# Fitting a nanobody to a HAD superfamily hydrolase

A surface that mixes charged and nonpolar side chains poses a problem of balance: covering hydrocarbon is generally favorable, but pulling a charge out of water is costly unless it finds a partner. Here a nanobody faces such a surface, built from helices and loops of a Pseudomonadota HAD superfamily hydrolase (TIGR01509 family). All structures are computed, and every effect comes from comparing modelled interfaces rather than from measurement.

Target, possibly one domain of the protein: MPPELIIFDCDGVLIDSEGVASLVISRELTGMGWPMDADEAMHTFIGMSIADMVPMIEARLNRKLHDTWRPELAEKLVVALGEDSKLIPGADTLLTRVNELGIDWRVASNSSDEEMAVKFARTGLLPLTKGRTHSASSVIARGGRPKPAPDVFLAAAASAKVEPARCIVLEDSRLGVTGAVAAGMTCYGFAPHGGGEMLLDAGAKAVFSDLHEIFGVLA

Starting nanobody: QVQLQESGGGLVQPGGSLRLSCAASGFISRLGRMSWVRQAPGEGREWVSGIQLFTGDIDYADSVKGRFTIARDNVKNTLYLLMDSLKSDDTAVYYCAKVDYISIFGGRDDFYSWGQGTQVTVSS

Backbone model:
């Protein structure tokens, strides 16, 4: 049976924000006296929250950071995402074509509401995505959990009044695939640059290298 | 760090109204979501309503929709919950909460601030 709802991930599926956080962090720390370029920032801090970074930065600079440093950096990151985010090739035509086919859709992301808002405004997707977004921050505020928990996917389905079994998900991450499967949804992976085996391992039904391959599974 | 203080709770008859206030002080980031969350005796916390500070989006739990109104005064840094048509099962401690959330480098950065709560009792 055709799906009643498609749920798209944001980052790596619709939006390419690669390197934005690395540039922000590297510039901030360089200005504070810890010289680094963007690649060094990524490799130093991969897998860390801003909160986890603080004791490392304090030790390296031999100083305490003001308790506003963390939220001020978060604000700088949101600004930078609004300036430098790019469209994943084909994402705009993907969404337009889904609308033309009359298939309902949502976005479910581990990004915050403000991150998604500025990314979609920058890339021209905001008119399409407005009223269709479901964020980790919204879910957390309501007592839920981000991907790999199913909560953001379940929120998207509930907003459309569609049962999880009638949803399909397009995801580029192991966390997202795991969350979609935990929600009881069929998940397809998107891996245009390789790495699709780990998405299959997480439970994706198949992996696409081109966004428009999803139309082959809608019938 | 944001500090949150609720006020305006009290005893009210069924069908009555109350206005809760949550005064925010300290550093108040423009990011995140402010919410009202309630906890009845012997129960878990139940999210009631929230407002996203950046987008202005507002949402309500189904149990209060049409009866409660969330509002914000940015000059006073105060969040309100206007509660009408109160029922006995609205009896709870009402908390104000702020969640700042962002993800970076595959990490998760969330910061949750809670007020001390204000008691609302709807007695028949």
């Amino acid at each position: 049976m055709p799906p009643e709802l498609i749920i798209f991930d944001c980052d790596g599926v619709l939006i390419d924000s690669e390197g934005v956080a690395s540039l922000v962090i590297s510039r901030e720390l360089t200005g504070m006296g810890w010289p680094m370029d963007a690649d060094e920032a990524m490799h130093t801090f991969i897998g860390m929250s801003i909160a986890d970074m603080v004791p490392m930065i304090e030790a390296r600079l031999n100083r305490k950071l003001h308790d506003t440093w963390r939220p001020e950096l978060a604000e700088k990151l949101v600004v930078a995402l609004g300036e430098d985010s790019k469209l994943i090739p084909g994402a705009d035509t993907l969404l337009t074509r889904v609308n033309e086919l009359g298939i309902d859709w949502r976005v479910a992301s581990n990004s915050s509401d403000e991150e998604m808002a500025v990314k979609f405004a920058r890339t021209g997707l905001l008119p399409l995505t407005k009223g269709r977004t479901h964020s980790a921050s919204s879910v957390i505020a309501r007592g839920g959990r981000p991907k790999p928990a199913p909560d953001v996917f379940l929120a998207a389905a509930a907003s459309a009044k569609v049962e999880p079994a009638r949803c399909i998900v397009l995801e580029d991450s192991r966390l997202g695939v795991t969350g979609a499967v935990a929600a009881g949804m069929t998940c397809y992976g998107f891996a245009p640059h390789g790495g699709g085996e780990m998405l299959l391992d997480a439970g994706a039904k198949a992996v696409f290298s081109d966004l428009h391959e999803i139309f082959g599974v809608l019938a | 760090q944001v500090q949150l203080q609720e006020s305006g709770g009290g005893l009210v008859q069924p069908g009555g109204s109350l206005r809760l206030s949550c005064a925010a002080s300290g550093f108040i980031s423009r990011l995140g979501r402010m919410s009202w969350v309630r906890q009845a005796p012997g129960e878990g916390r139940e999210w009631v309503s929230g407002i996203q500070l950046f987008t202005g989006d507002i949402d309500y739990a189904d149990s209060v929709k049409g009866r409660f109104t969330i509002a914000r005064d940015n000059v006073k840094n105060t969040l309100y919950l206007l509660m009408d048509s109160l029922k006995s099962d609205d009896t709870a401690v009402y908390y104000c909460a702020k969640v700042d959330y962002i993800s970076i480098f595959g990490g998760r950065d969330d910061f949750y601030s809670w007020g001390q709560g204000t008691q609302v009792t709807v007695s028949s």

Numbering is sequential along each chain, not by an antibody scheme. Each round makes one swap in the parent sequence, the best nanobody so far.

## Round 1: D110A

The binder's D110, in CDR3, hydrogen-bonds through its backbone to target R70. Does D110A tend to improve or spoil binding?

Prediction: It tends to improve it, and the swap is kept. A110 touches target I140 instead, while binder D109 loses contact with target I50. Shedding a carboxylate that has no salt bridge may lower the cost of leaving water.

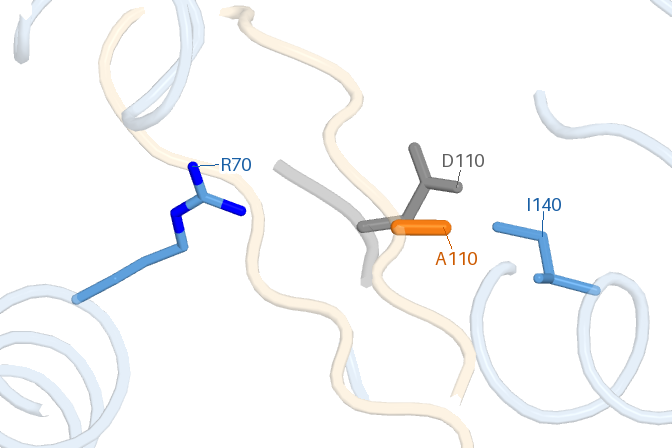
D110A with target R70 and I140, the old side chain in gray, the new one in orange and target residues in blue. Only one of the repeated predictions is pictured each time, with dashes for its possible hydrogen bonds; a bond that most other predictions lack is treated as absent in the text.

## Round 2: Q52T

In CDR2, Q52 lies against target D113 and E114, hydrogen-bonding to the latter. Does Q52T undermine what the parent sequence does well?

Prediction: No, it keeps pace, and Q52 stays. Threonine hydrogen-bonds to D113 instead, so one polar contact seems to substitute for another.

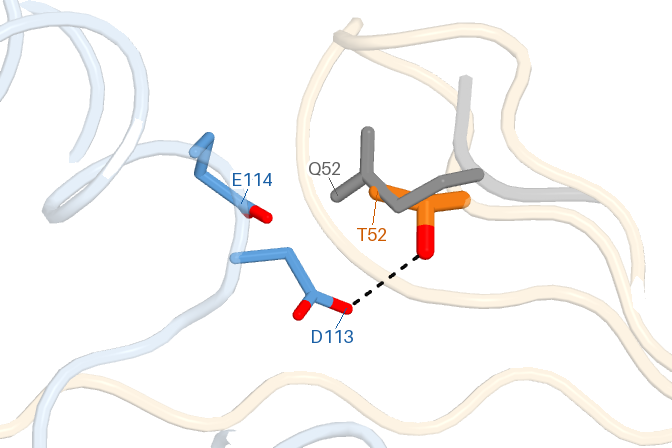
Q52T beside target D113 and E114.

## Round 3: I102F

The binder's I102, in CDR3, touches target A74, L77 and E115. Is the I102F variant a weaker or stronger partner?

Prediction: Apparently neither, so I102 remains. The ring meets target I50, P71 and A74, and binder S103 loses a backbone hydrogen bond to E115. The extra bulk appears merely to relocate contact.

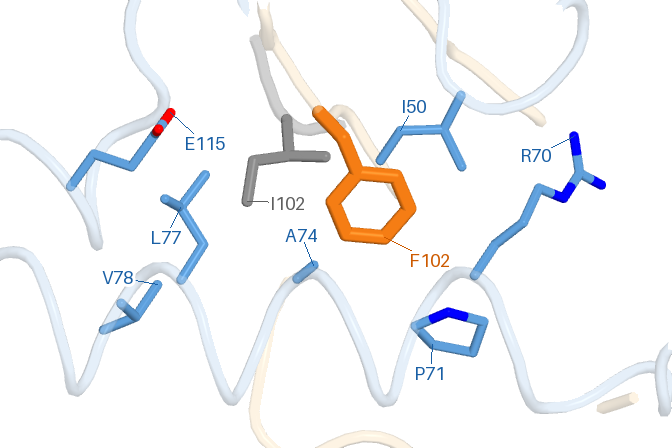
I102F among target residues including I50, P71, A74, L77 and E115.

## Round 4: F105W

F105 of CDR3 nestles among target A21, S22, I25, M42, F45 and I46, with a hydrogen bond between its backbone and that of target G47. Would F105W improve binding or spoil it?

Prediction: It seems to do neither, and F105 stays. Tryptophan keeps the surrounding side chains, reaches target A41 and hydrogen-bonds to S22, but loses the G47 bond. Gains and losses plausibly cancel.

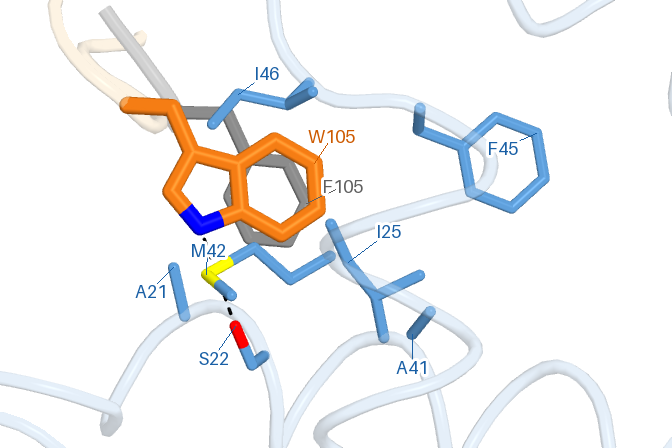
F105W with target A21, S22, I25, A41, M42, F45 and I46.

## Round 5: Q52R

The binder's Q52 offers a neutral amide to the acidic target pair D113 and E114. Does Q52R undermine the parent sequence's fit?

Prediction: Yes, severely, and the swap is dropped. Arginine forms a salt bridge with D113, but binder R33 leaves target A141, hydrogen-bonds to target S138 and sits near target R142. Crowded positive charge is a likely cause. Losing the E114 bond is a poor explanation, since threonine loses it harmlessly.

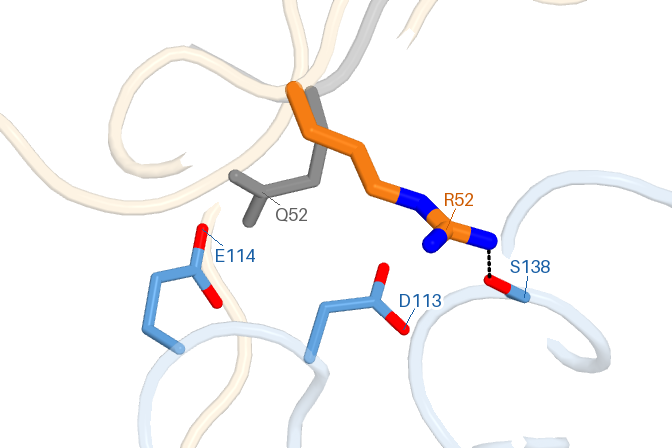
Q52R with target D113, E114 and S138.

## Round 6: V99L

V99, in CDR3, touches target A141. Does V99L make a weaker or stronger partner?

Prediction: Stronger, it appears, and L99 joins the parent sequence. Leucine spans target S137, I140 and A141, suggesting that its longer reach covers this helix better. Elsewhere, binder D109 regains target I50, and binder R30 loses its backbone bond to target E75.

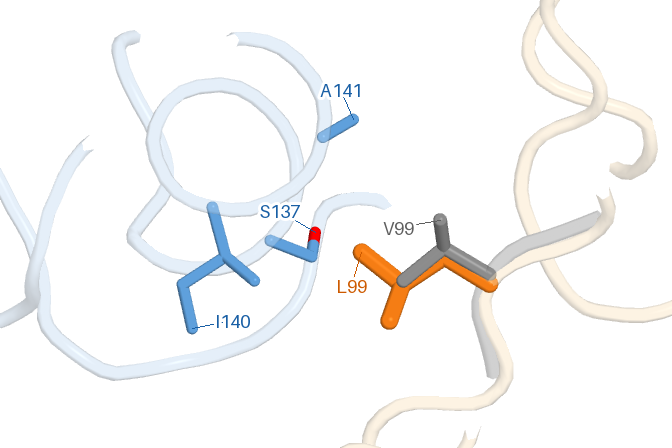
V99L with target S137, I140 and A141.

## Round 7: D59Y

D59 of CDR2 forms a salt bridge with target R142. Is D59Y likely to help or harm binding?

Prediction: It tends to harm it, so D59 stays. Tyrosine finds no lasting contact with the target, and binder Q52 fits less closely against target E114. The lost charge pair probably explains the decline.

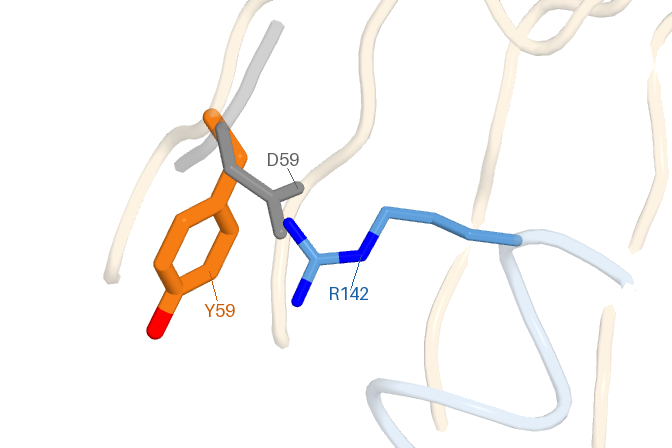
D59Y beside target R142.

## Round 8: R33I

In CDR1, R33 forms a salt bridge with target D113 and rests against target S138 and A141. Does R33I undercut what the parent sequence achieves?

Prediction: No, it builds on it, and I33 is carried forward. Isoleucine covers target S137, S138 and A141, on the helix that binder L99 touches. Binder F27, L31 and Y101 also gain contacts. A compact nonpolar group may suit this helix better than a long cation near target R142, even without the salt bridge.

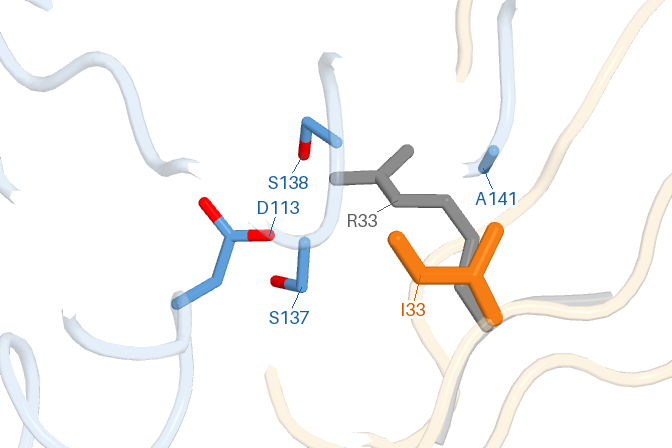
R33I with target D113, S137, S138 and A141.

## Round 9: Q52N

The binder's Q52 now touches target D113 and still hydrogen-bonds to target E114. Is the Q52N variant weaker or stronger?

Prediction: Apparently neither, and Q52 remains. The shorter amide only grazes both acids, and binder I33 loses target S138. Glutamine's contacts therefore seem to contribute little.

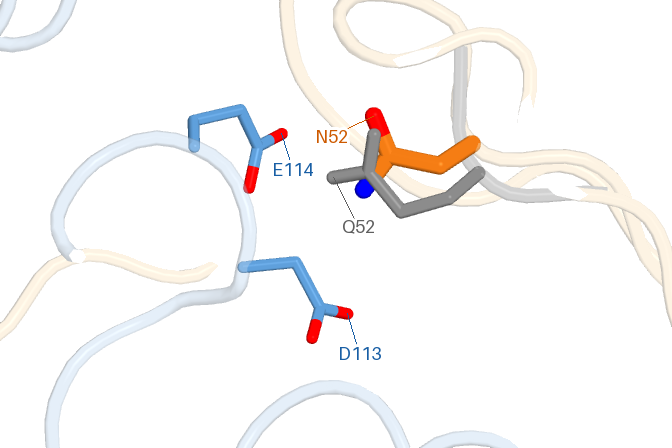
Q52N beside target D113 and E114.

## Round 10: I102L

The binder's I102 now sits against target I50, A74 and L77. Does I102L tend to improve or spoil binding?

Prediction: It seems to do neither, leaving I102 in place. Leucine trades L77 for target L73, and binder Y101 fits less closely against target N110. As with phenylalanine, this patch appears to accept different nonpolar shapes.

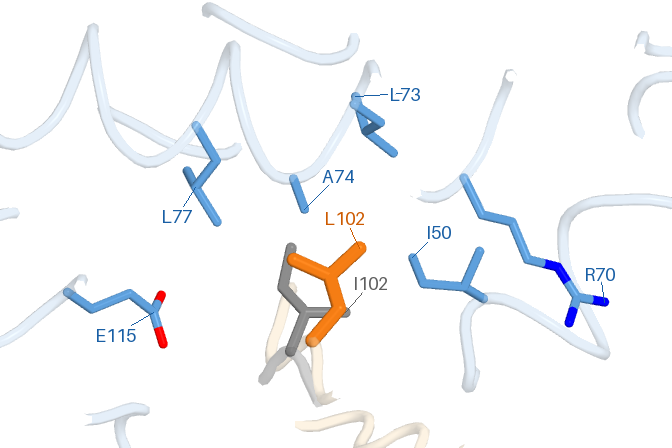
I102L among target residues including I50, L73, A74 and L77.

## Round 11: R108D

R108 of CDR3 leans on target P146. Does reversing its charge with R108D undermine the parent sequence?

Prediction: No, it holds level, though the swap is not adopted. Aspartate also touches P146, with some contacts shifting elsewhere in CDR3. Neither residue forms a salt bridge, which may explain the indifference to charge.

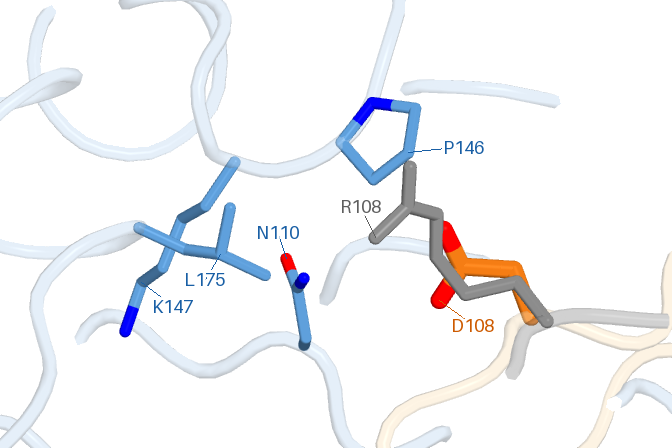
R108D with target N110, P146, K147 and L175.

## Round 12: L31N

L31, in CDR1, lies across target A74, E75, V78 and E114. Does L31N give a weaker or stronger partner?

Prediction: Neither, it appears, and L31 stays. Asparagine retains only E114. Binder F54, Y101 and S103 gain contacts while I102 and I104 lose some, so adjustments across the loops may compensate.

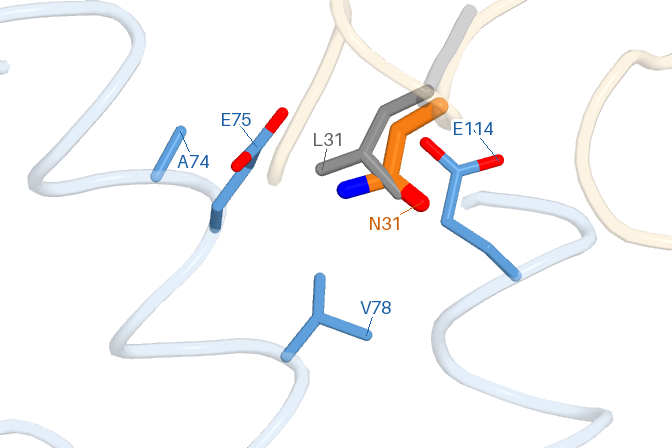
L31N with target A74, E75, V78 and E114.

## Round 13: S29G

S29 of CDR1 hydrogen-bonds to target E75. Would S29G help binding or hurt it?

Prediction: It seems to do neither, so S29 remains. Glycine scarcely reaches E75. The lost bond may be worth little because water can replace it.

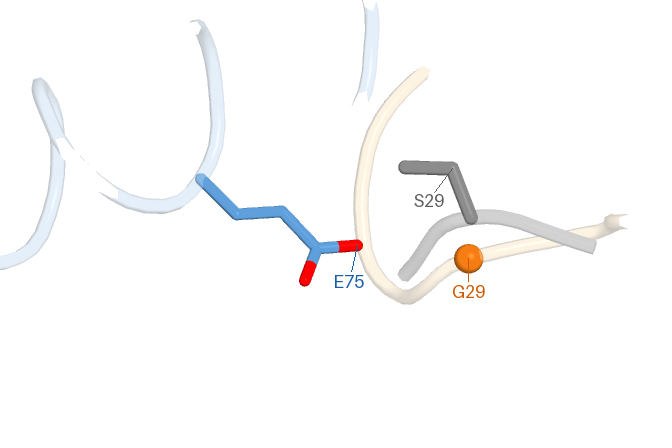
S29G beside target E75.

## Round 14: L31F

The binder's L31 presents an aliphatic side chain to target A74, E75, V78 and E114. Does L31F erode what the parent sequence does well?

Prediction: No, it keeps pace, and L31 is retained. The ring keeps all but A74. Binder R30 gains a salt bridge to E75 as binder S29 loses its bond there, among other shifts that apparently balance.

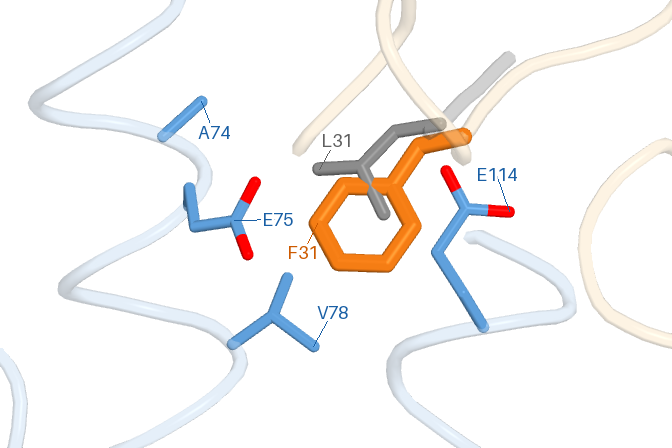
L31F with target A74, E75, V78 and E114.

## What this target wants

The best design carries D110A, V99L and R33I. It is predicted to be far better than the start, with a confidently modelled interface.

Final nanobody: QVQLQESGGGLVQPGGSLRLSCAASGFISRLGIMSWVRQAPGEGREWVSGIQLFTGDIDYADSVKGRFTIARDNVKNTLYLLMDSLKSDDTAVYYCAKLDYISIFGGRDAFYSWGQGTQVTVSS

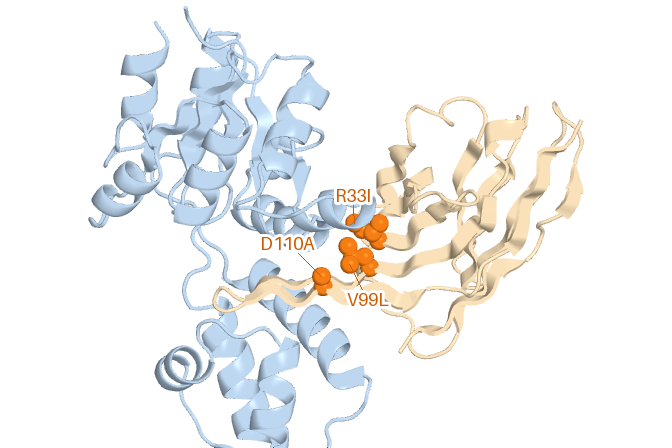
The final complex, with the target pale blue, the binder pale orange and side chains that differ from the start as orange spheres.

The predictions favor aliphatic side chains at binder positions 33 and 99, against the target helix spanning S137 to A141, along with a small neutral residue at 110 and an acid at 59 facing target R142.

CDR3 supplies much of the remaining modelled interface. Binder Y101 lies against target N110 and that same helix, while nonpolar I102 and I104 and aromatic F105 cover the largely hydrophobic surface around target I25 and I50. Y101 and I104 are untested, so their importance is inferred from contacts alone. Similar side chains serve about equally at 102 and 105, positions 29, 31 and 108 tolerate the swaps tried, and 52 accepts neutral polar residues.

The predictions disfavor giving up the charge pair at binder position 59 and placing arginine at 52, at least while binder R33 is present.